The starting design is an antibody Fv directed at a PPC domain-containing protein from Bacillota. How it sits on that target is uncertain, because the modelling does not settle on a reliable placement. Every structure and outcome discussed here is computed, and none has been measured.

Target sequence: MFFHKFGDTYAIRLERGEELAASLKELCVTERVRLGTLSGLGAMDHVVVGVYDLAEKRFCPNVFDEPLEMTGLEGSVTEREGEPYLHIHASFGRADGSVIGGHLSEARVSATAELFLRALAGRVGRVFDEETGLNLLDFRLEG

Starting design: VH: EVQLVESGGGLIQPGGSLRLSCAASGLTISLNPMHWVRQAPGKGLEWVSVLRIDDYTYYADSVKGRFTISRNNSKNTLYLQMNSLRAEDTAIYYCARRLITYLDSWGQGTLVTVSS VL: DIQMTQSPSSVSASVGDRVTITCRASQGIRNSLAWYQQKPGKAPQLLIYAADELRSGVPPRFSGSGSGTDFTLTITSLQPEDFASYYCQQLGKNVELTFGGGTKVEIK

Computed backbone of the complex, before any changes:
């Protein structure tokens, strides 16, 4: 992973074989980014995406092991239990032109990925919500 | 070098509770999908649970509702809370790190025995 | 769910023998298959990933082959340290792991 900071924004390049979620979380830990937004694109060959089932309180994951074009990534960086918490959704084009996507759990870079992380001042946390089963934004962590 | 060290196993009566711990060094638990896998005496490997990087959890049907996987990031430690234990939960419990589709690092395991 | 059928359940063999273990998936998994070795009283250890890629430090007498549904682990010249149990594994659709039933390789 290579990156450079320009003002409040990191320009990031991931290399072949790197895992997107872990690489971005590691960057946030080392650079002490506690609040931010993510965007990007790239090429992947292993992706786990899912849709949340509210009734079962679980993601319904789908695994794709094939050449994929990440056509978009949106995410937030917040704080949970003293560490960066990444929440990422992404979309991927398949070889036949169909698109898959959802809540991103894992993505392995097959060639390269281009990402931008905008760091914001302040802190926003996460709180578990029993009714939804999700970790919701918590604005009580003001620093 | 990656090391995973399980602890907290022991002898417990049916209906009891235990918490297993897996201390990690050489990897960061919050950056990796972490699994529990068990092996009953003389039997094969059975997947138990996963904790994903996004904090979502999945469980085998045989343990769902009774077991809870979690972690403490400041201690770099994975946990398995086991409640309402049954005789069929008797096994060696391994923690393991998944790299993409395979388990590249395993602990040595901790024995849980559930008997009257 | 994808089921993994592993055979044989046990093999009696001598040092120097060629041993072949098979694993069949209930549906296609391309090359997303791993093999593990478990010596008596020890944790499993990864031997092969992506069907045919040897983990660093694994002796070249081990090889993996196959794709789709049918996979093979081969030991070309069995050594005393190879008497162990072997398991195949794949990652399921719900990120659960599925293991084959295991093959115990025993000294004849």
């Amino acid at each position: 992973m290579f990156f450079h900071k320009f003002g409040d924004t990191y320009a990031i390049r991931l290399e072949r074989g790197e895992e997107l979620a872990a690489s971005l979380k590691e960057l946030c830990v080392t650079e002490r980014v506690r609040l931010g937004t993510l965007s990007g694109l790239g090429a992947m060959d292993h992706v786990v995406v899912g849709v949340y089932d509210l009734a079962e309180k679980r993601f319904c994951p789908n695994v794709f092991d094939e050449p994929l074009e990440m056509t978009g990534l949106e995410g937030s960086v917040t704080e949970r239990e003293g560490e960066p918490y990444l929440h990422i959704h992404a979309s991927f084009g398949r070889a036949d032109g169909s698109v898959i996507g959802g809540h991103l759990s894992e993505a392995r870079v097959s060639a390269t990925a281009e990402l931008f992380l905008r760091a914001l001042a302040g802190r926003v946390g996460r709180v578990f919500d029993e009714e939804t089963g999700l970790n919701l934004l918590d604005f009580r962590l003001e620093g | 070098e990656v090391q995973l060290v399980e602890s907290g196993g022991g002898l417990i009566q049916p209906g009891g509770s235990l918490r297993l711990s897996c201390a990690a060094s050489g990897l960061t638990i919050s950056l990796n999908p972490m699994h529990w896998v068990r092996q009953a005496p003389g039997k094969g490997l059975e997947w138990v649970s996963v904790l994903r990087i996004d904090d979502y959890t999945y469980y085998a049907d045989s343990v769902k509702g009774r077991f809870t996987i979690s972690r403490n990031n400041s201690k770099n430690t994975l946990y398995l809370q086991m409640n309402s234990l049954r005789a069929e939960d008797t096994a060696i419990y391994y923690c393991a790190r998944r790299l993409i589709t395979y388990l590249d690092s395993w602990g040595q395991g901790t024995l849980v025995t559930v008997s009257s | 769910d994808i089921q993994m059928t592993q055979s044989p359940s046990s093999v009696s063999a001598s040092v120097g023998d060629r041993v072949t273990i098979t694993c069949r998936a209930s549906q296609g998994i391309r090359n997303s298959l791993a093999w593990y070795q478990q010596k008596p009283g020890k944790a499993p250890q990864l031997l092969i990933y992506a069907a045919d890629e040897l983990r660093s430090g694994v002796p070249p007498r081990f090889s993996g082959s196959g794709s789709g549904t049918d996979f093979t682990l081969t030991i070309t010249s069995l050594q005393p340290e190879d008497f162990a149990s072997y398991y195949c594994q794949q990652l399921g659709k719900n990120v659960e792991l599925t293991f084959g039933g295991g093959t115990k390789v025993e000294i004849k």

HC and LC denote the binder's heavy and light chains, numbered sequentially along each chain. Each trial is compared with the parent sequence, meaning the best design so far.

## Trial 1: HC Ile53→Val

Problem: In which direction does HC Ile53→Val, in CDR-H2, shift predicted affinity for the target?

Solution: Downward; affinity likely drops. Valine keeps isoleucine's branched, nonpolar character with one carbon fewer. Neither version has a dependable pose, so contacts cannot explain the loss. Ile53 stays.

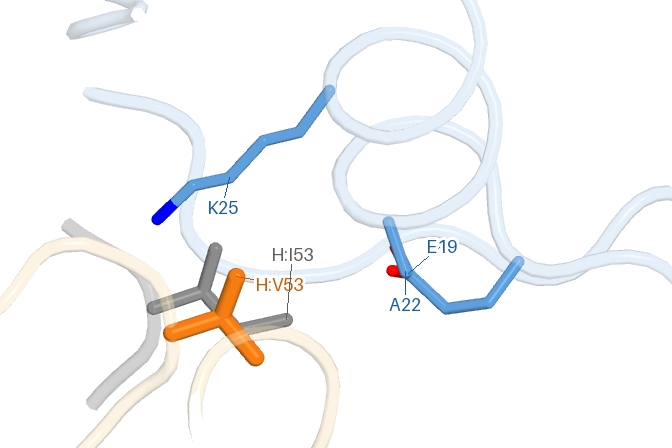
HC Ile53→Val is shown with the old side chain in gray, the new one in orange, and target Glu19, Ala22 and Lys25 in blue. These views use one predicted model apiece and draw its polar contacts as dashes; the text follows the consensus of the predictions, so the two can differ.

## Trial 2: HC Asp55→Ser

Problem: With HC Asp55→Ser, also in CDR-H2, does the binder become less sticky toward the target?

Solution: Yes, it is predicted to be less sticky. Serine replaces a negative charge with a small neutral hydroxyl. The charge may matter, but the placement is uncertain both before and after. The mutation is dropped.

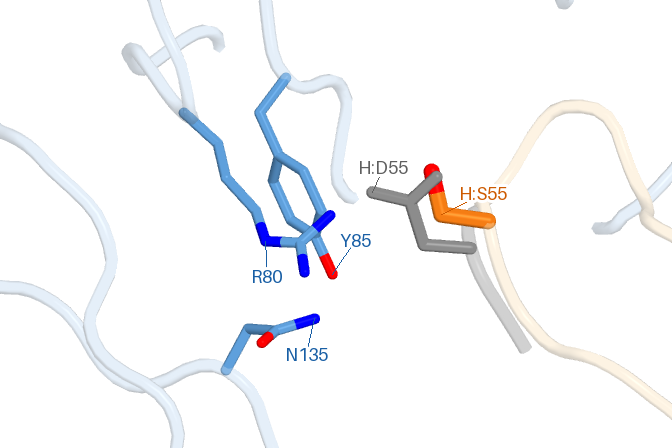
HC Asp55→Ser is shown with target Arg80, Tyr85 and Asn135.

## Trial 3: HC Tyr56→His

Problem: Does HC Tyr56→His, one position along the loop, improve or worsen binding?

Solution: It worsens predicted binding. Histidine's smaller, more polar ring offers less surface for packing, although without a settled pose no particular contact can be blamed. Tyr56 remains.

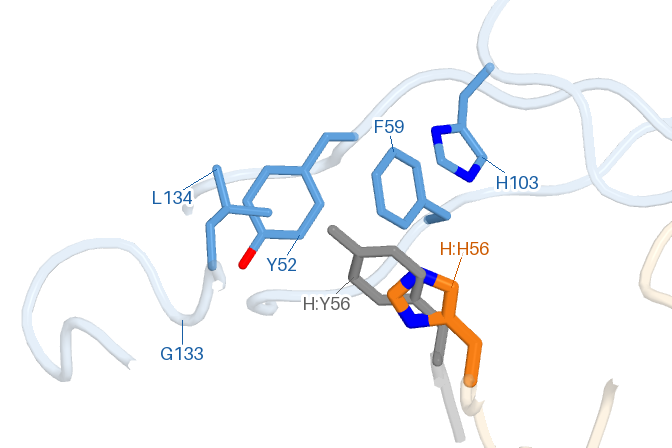
HC Tyr56→His is shown with target Tyr52, Phe59, His103 and Leu134.

## Trial 4: HC Ser30→Thr

Problem: True or false: with HC Ser30→Thr, in CDR-H1, the binder no longer binds as well as the parent sequence?

Solution: True, it is expected to bind less well. Threonine keeps the hydroxyl and adds a methyl branch. Neither design docks convincingly, so the cause is unclear. Ser30 is retained.

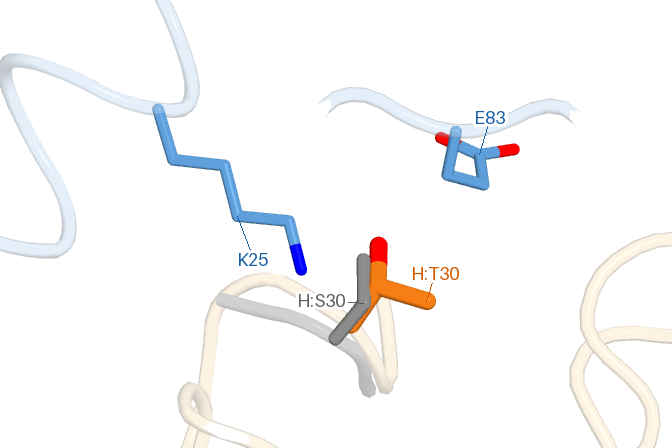
HC Ser30→Thr is shown with target Lys25 and Glu83.

## Trial 5: HC Asp55→His

Problem: Imagine a binder that differs from the parent sequence only by HC Asp55→His. How would its affinity compare?

Solution: Predicted affinity is roughly unchanged, and the pose stays unresolved. Histidine removes the negative charge just as serine does, so charge alone seems not to explain serine's result. The parent sequence stands.

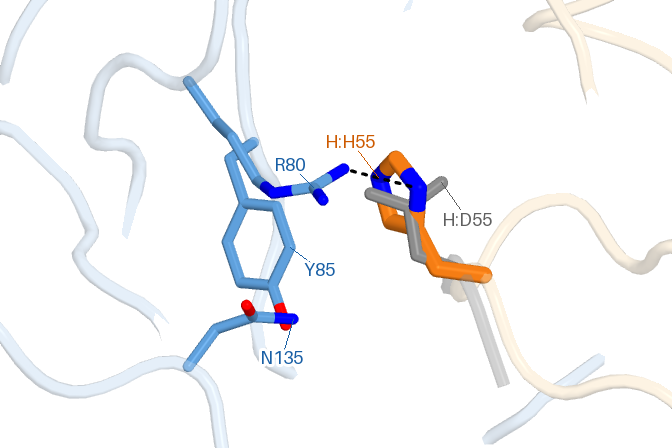
HC Asp55→His is shown with target Arg80, Tyr85 and Asn135.

## Trial 6: HC Ser30→Arg

Problem: Which way does HC Ser30→Arg move affinity?

Solution: Downward, according to the prediction. Arginine is long and positive, and it brings no firm placement. Since threonine also loses, this position may prefer a small side chain, though no contacts confirm that. Serine stays.

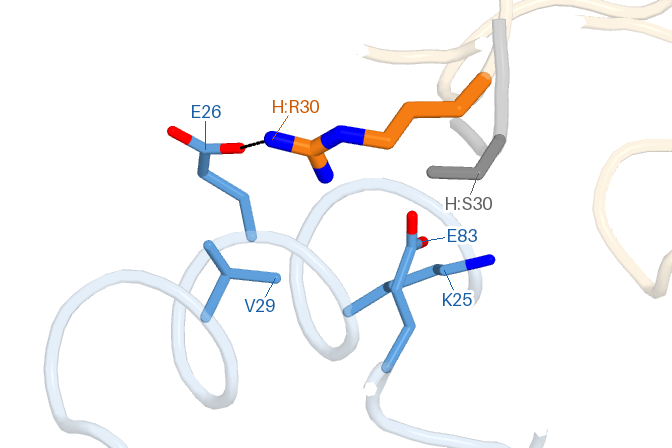
HC Ser30→Arg is shown with target Lys25, Glu26, Val29 and Glu83.

## Trial 7: HC Asp54→His

Problem: Does HC Asp54→His, in CDR-H2, make the binder less sticky?

Solution: Yes, less sticky in the model. A compact carboxylate gives way to a bulkier, mostly neutral ring. With both poses in doubt, the reason remains open. Asp54 is kept.

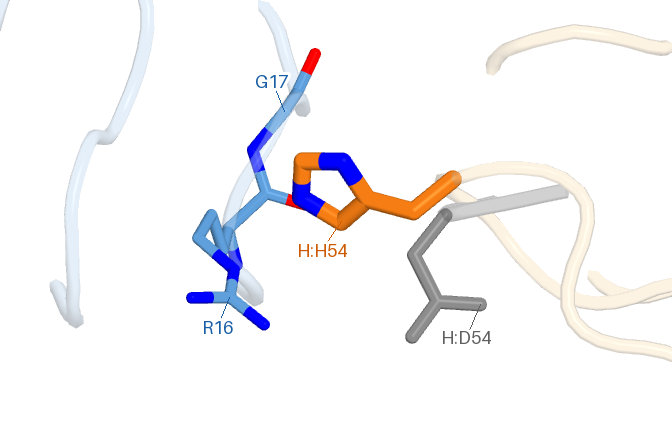
HC Asp54→His is shown with target Arg16 and Gly17, with the old binder laid onto the new pose.

## Trial 8: HC Asp55→Glu

Problem: Does HC Asp55→Glu help or harm binding?

Solution: It helps predicted binding. The previously uncertain complex now has a defined pose, in which Glu55 forms a salt bridge with target Arg80. Glutamate carries aspartate's charge one carbon farther out. It probably supplies both the reach and the charge to pair with arginine, a combination that aspartate, serine and histidine lack. Glu55 enters the parent sequence.

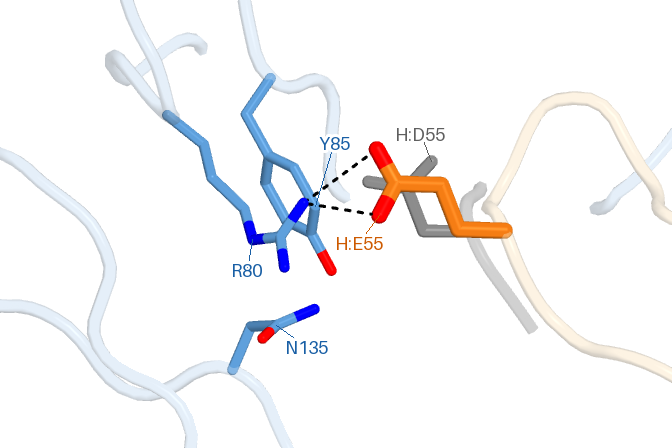
HC Asp55→Glu is shown with target Arg80, Tyr85 and Asn135.

## Trial 9: LC Ser32→Arg

Problem: True or false: with LC Ser32→Arg, in CDR-L1, the binder falls behind the parent sequence?

Solution: True, it is predicted to bind far less well. Serine only grazes target Asp65, and with arginine the whole placement becomes unreliable. A positive charge near an aspartate sounds attractive, but the long side chain may not fit here. The mutation is discarded.

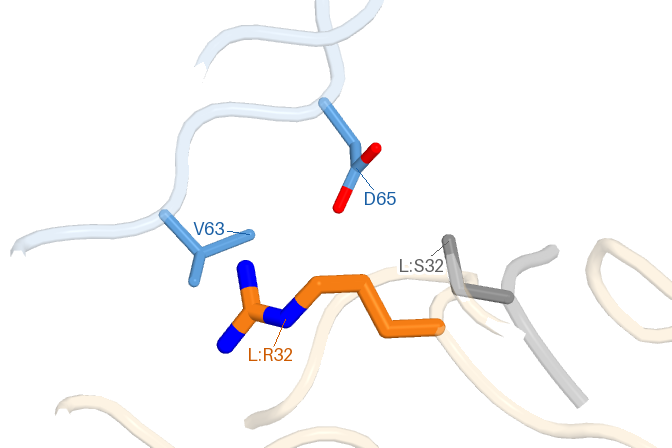
LC Ser32→Arg is shown with target Val63 and Asp65.

## Trial 10: HC Ile100→Thr

Problem: Suppose the only change is HC Ile100→Thr, in CDR-H3. How does affinity compare?

Solution: Modelled affinity is lower. Isoleucine packs against target His46 and Arg108, whereas the threonine version loses its defined pose. The histidine ring and the arginine's carbon chain both offer surfaces for packing, and the smaller, polar threonine probably covers them poorly. Ile100 stays.

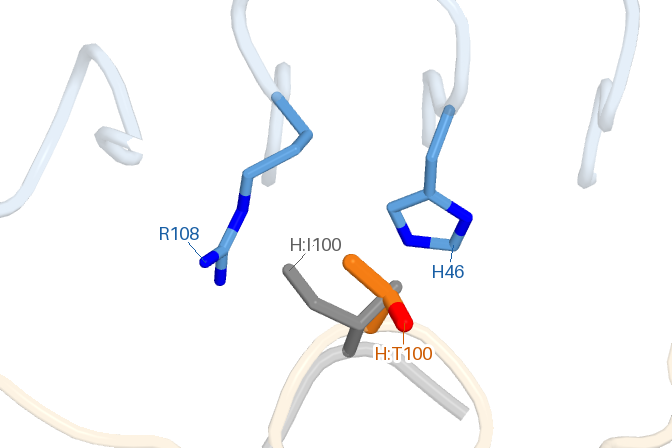
HC Ile100→Thr is shown with target His46 and Arg108.

## Trial 11: HC Tyr58→Phe

Problem: In which direction does HC Tyr58→Phe, in CDR-H2, shift affinity?

Solution: Upward; affinity likely rises. Tyrosine hydrogen-bonds to the backbone of target Phe59 and rests against target Pro61. Phenylalanine gives up that bond but packs against both residues. Elsewhere, HC Arg52 gains packing with target Ser105. On this nonpolar patch, a well-seated ring appears to be worth more than the hydroxyl's bond. Phe58 is carried forward.

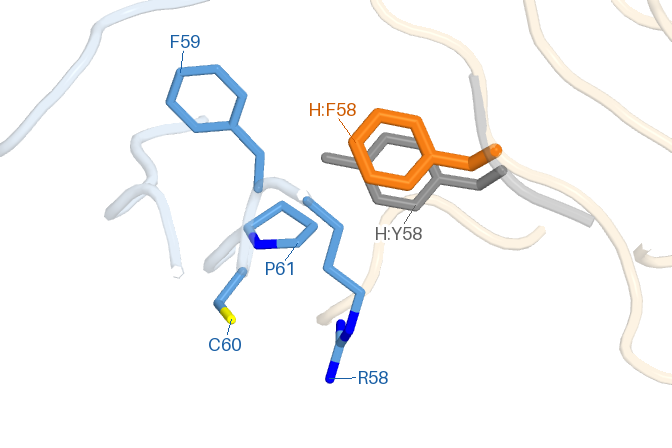
HC Tyr58→Phe is shown with target Arg58, Phe59, Cys60 and Pro61.

## Trial 12: HC Thr101→Asn

Problem: With HC Thr101→Asn, in CDR-H3, does the binder lose stickiness?

Solution: No, it is predicted to become stickier. Threonine merely brushes target His46 and Asp65, while asparagine hydrogen-bonds to Asp65. Its amide extends farther than threonine's hydroxyl, which plausibly suits that carboxylate.

Other contacts shift too. HC Leu31 gains packing with target Ala22, HC Ser30 loses hydrogen bonds to target Lys25 and Glu83, and HC Ile100 loses contact with target Glu19. The new bond may therefore be only part of the explanation. Asn101 joins the parent sequence.

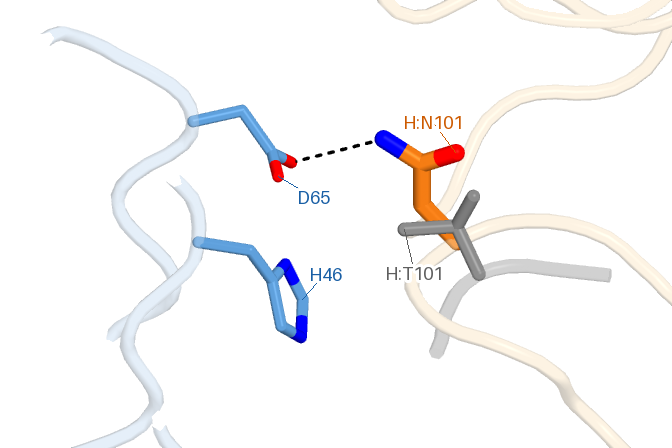
HC Thr101→Asn is shown with target His46 and Asp65.

## Trial 13: HC Arg52→Leu

Problem: Does HC Arg52→Leu, in CDR-H2, improve or worsen binding?

Solution: It greatly improves predicted binding. Arginine packs against target Phe59 and Ser105 and hydrogen-bonds to the latter. Leucine makes only glancing contact with target Ser105 and Glu106, so its own contacts do not account for the gain.

However, HC Asp54 now hydrogen-bonds to target Ser105, and LC Val95 packs against target Val48. Removing a long, charged side chain may let these neighbours settle more closely onto the target. Leu52 is adopted.

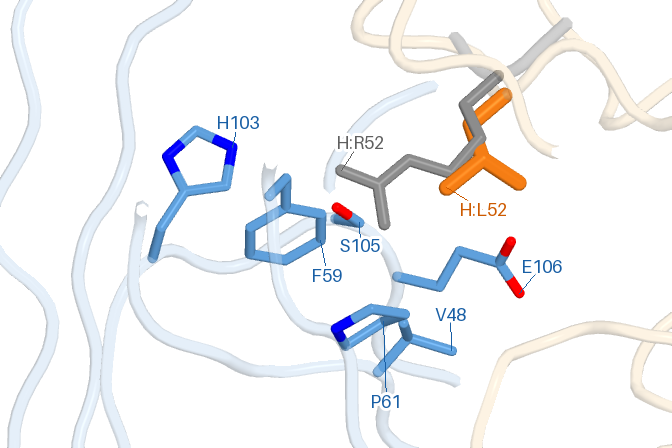
HC Arg52→Leu is shown with target Val48, Phe59, Ser105 and Glu106.

## Trial 14: LC Ser32→Gly

Problem: True or false: with LC Ser32→Gly, the binder no longer matches the parent sequence?

Solution: False; it is expected to bind about as well. The faint contact with target Asp65 disappears, and LC Arg30 comes near target Arg94, a like charge. Alongside the arginine result, this suggests that position 32 contributes little directly but needs to stay small. Ser32 remains.

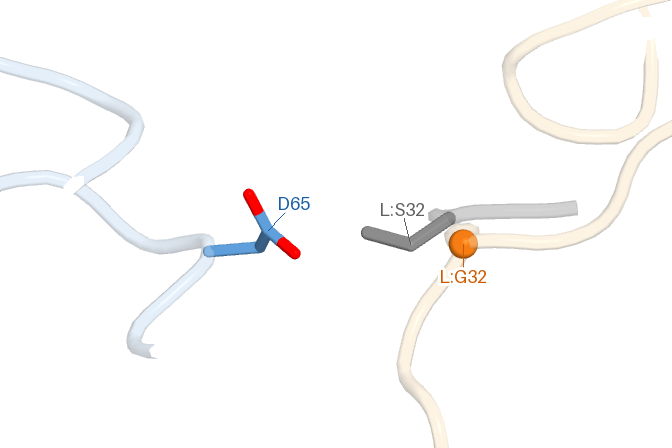
LC Ser32→Gly is shown with target Asp65.

## What the target wants

The best design comes from trial 13 and carries HC Arg52→Leu, Asp55→Glu, Tyr58→Phe and Thr101→Asn. It is predicted to bind far better than the start, with a confidently modelled interface.

Final design: VH: EVQLVESGGGLIQPGGSLRLSCAASGLTISLNPMHWVRQAPGKGLEWVSVLLIDEYTFYADSVKGRFTISRNNSKNTLYLQMNSLRAEDTAIYYCARRLINYLDSWGQGTLVTVSS VL: DIQMTQSPSSVSASVGDRVTITCRASQGIRNSLAWYQQKPGKAPQLLIYAADELRSGVPPRFSGSGSGTDFTLTITSLQPEDFASYYCQQLGKNVELTFGGGTKVEIK

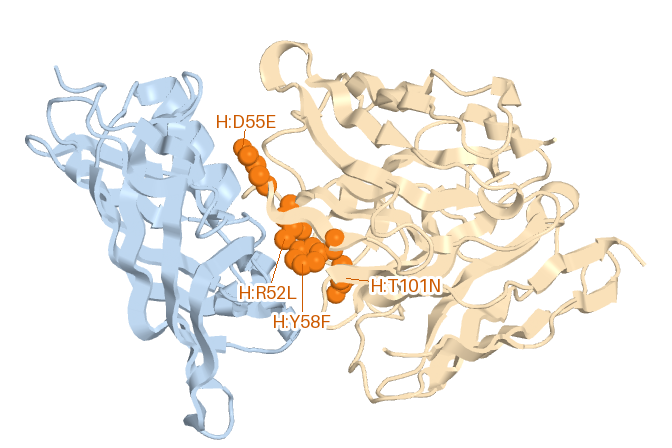
The whole final complex is shown with the target in pale blue, the binder in pale orange, and the side chains that differ from the start as orange spheres.

In CDR-H2, the predictions favor a long acidic side chain at HC 55 to reach target Arg80, and phenylalanine at HC 58 against target Phe59 and Pro61. They also favor keeping HC Tyr56, which packs against target Tyr52, Phe59 and His103, and HC Asp54, which hydrogen-bonds to target His103 and Ser105. At HC 52, leucine is preferred over arginine, apparently because it leaves room for other contacts.

In CDR-H3, they favor a sizeable nonpolar residue at HC 100 against target His46 and Arg108, and an amide at HC 101 for target Asp65.

Several positions untested by mutation also support the modelled interface. HC Arg98 forms a salt bridge with target Glu106, HC Leu31 lies against target Ala22 and Lys25, and framework HC Asn73 hydrogen-bonds to target Glu83. LC Leu91 and Val95 cover target Val63, Val48 and Pro61, while LC Lys93 makes a backbone hydrogen bond with target Val63.

The predictions argue against enlarging LC Ser32 to arginine or shrinking HC Ile100 to threonine. With less certainty, since those trials lack reliable poses, they also disfavor larger residues at HC 30, valine at HC 53, serine at HC 55, and histidine at HC 54 or 56.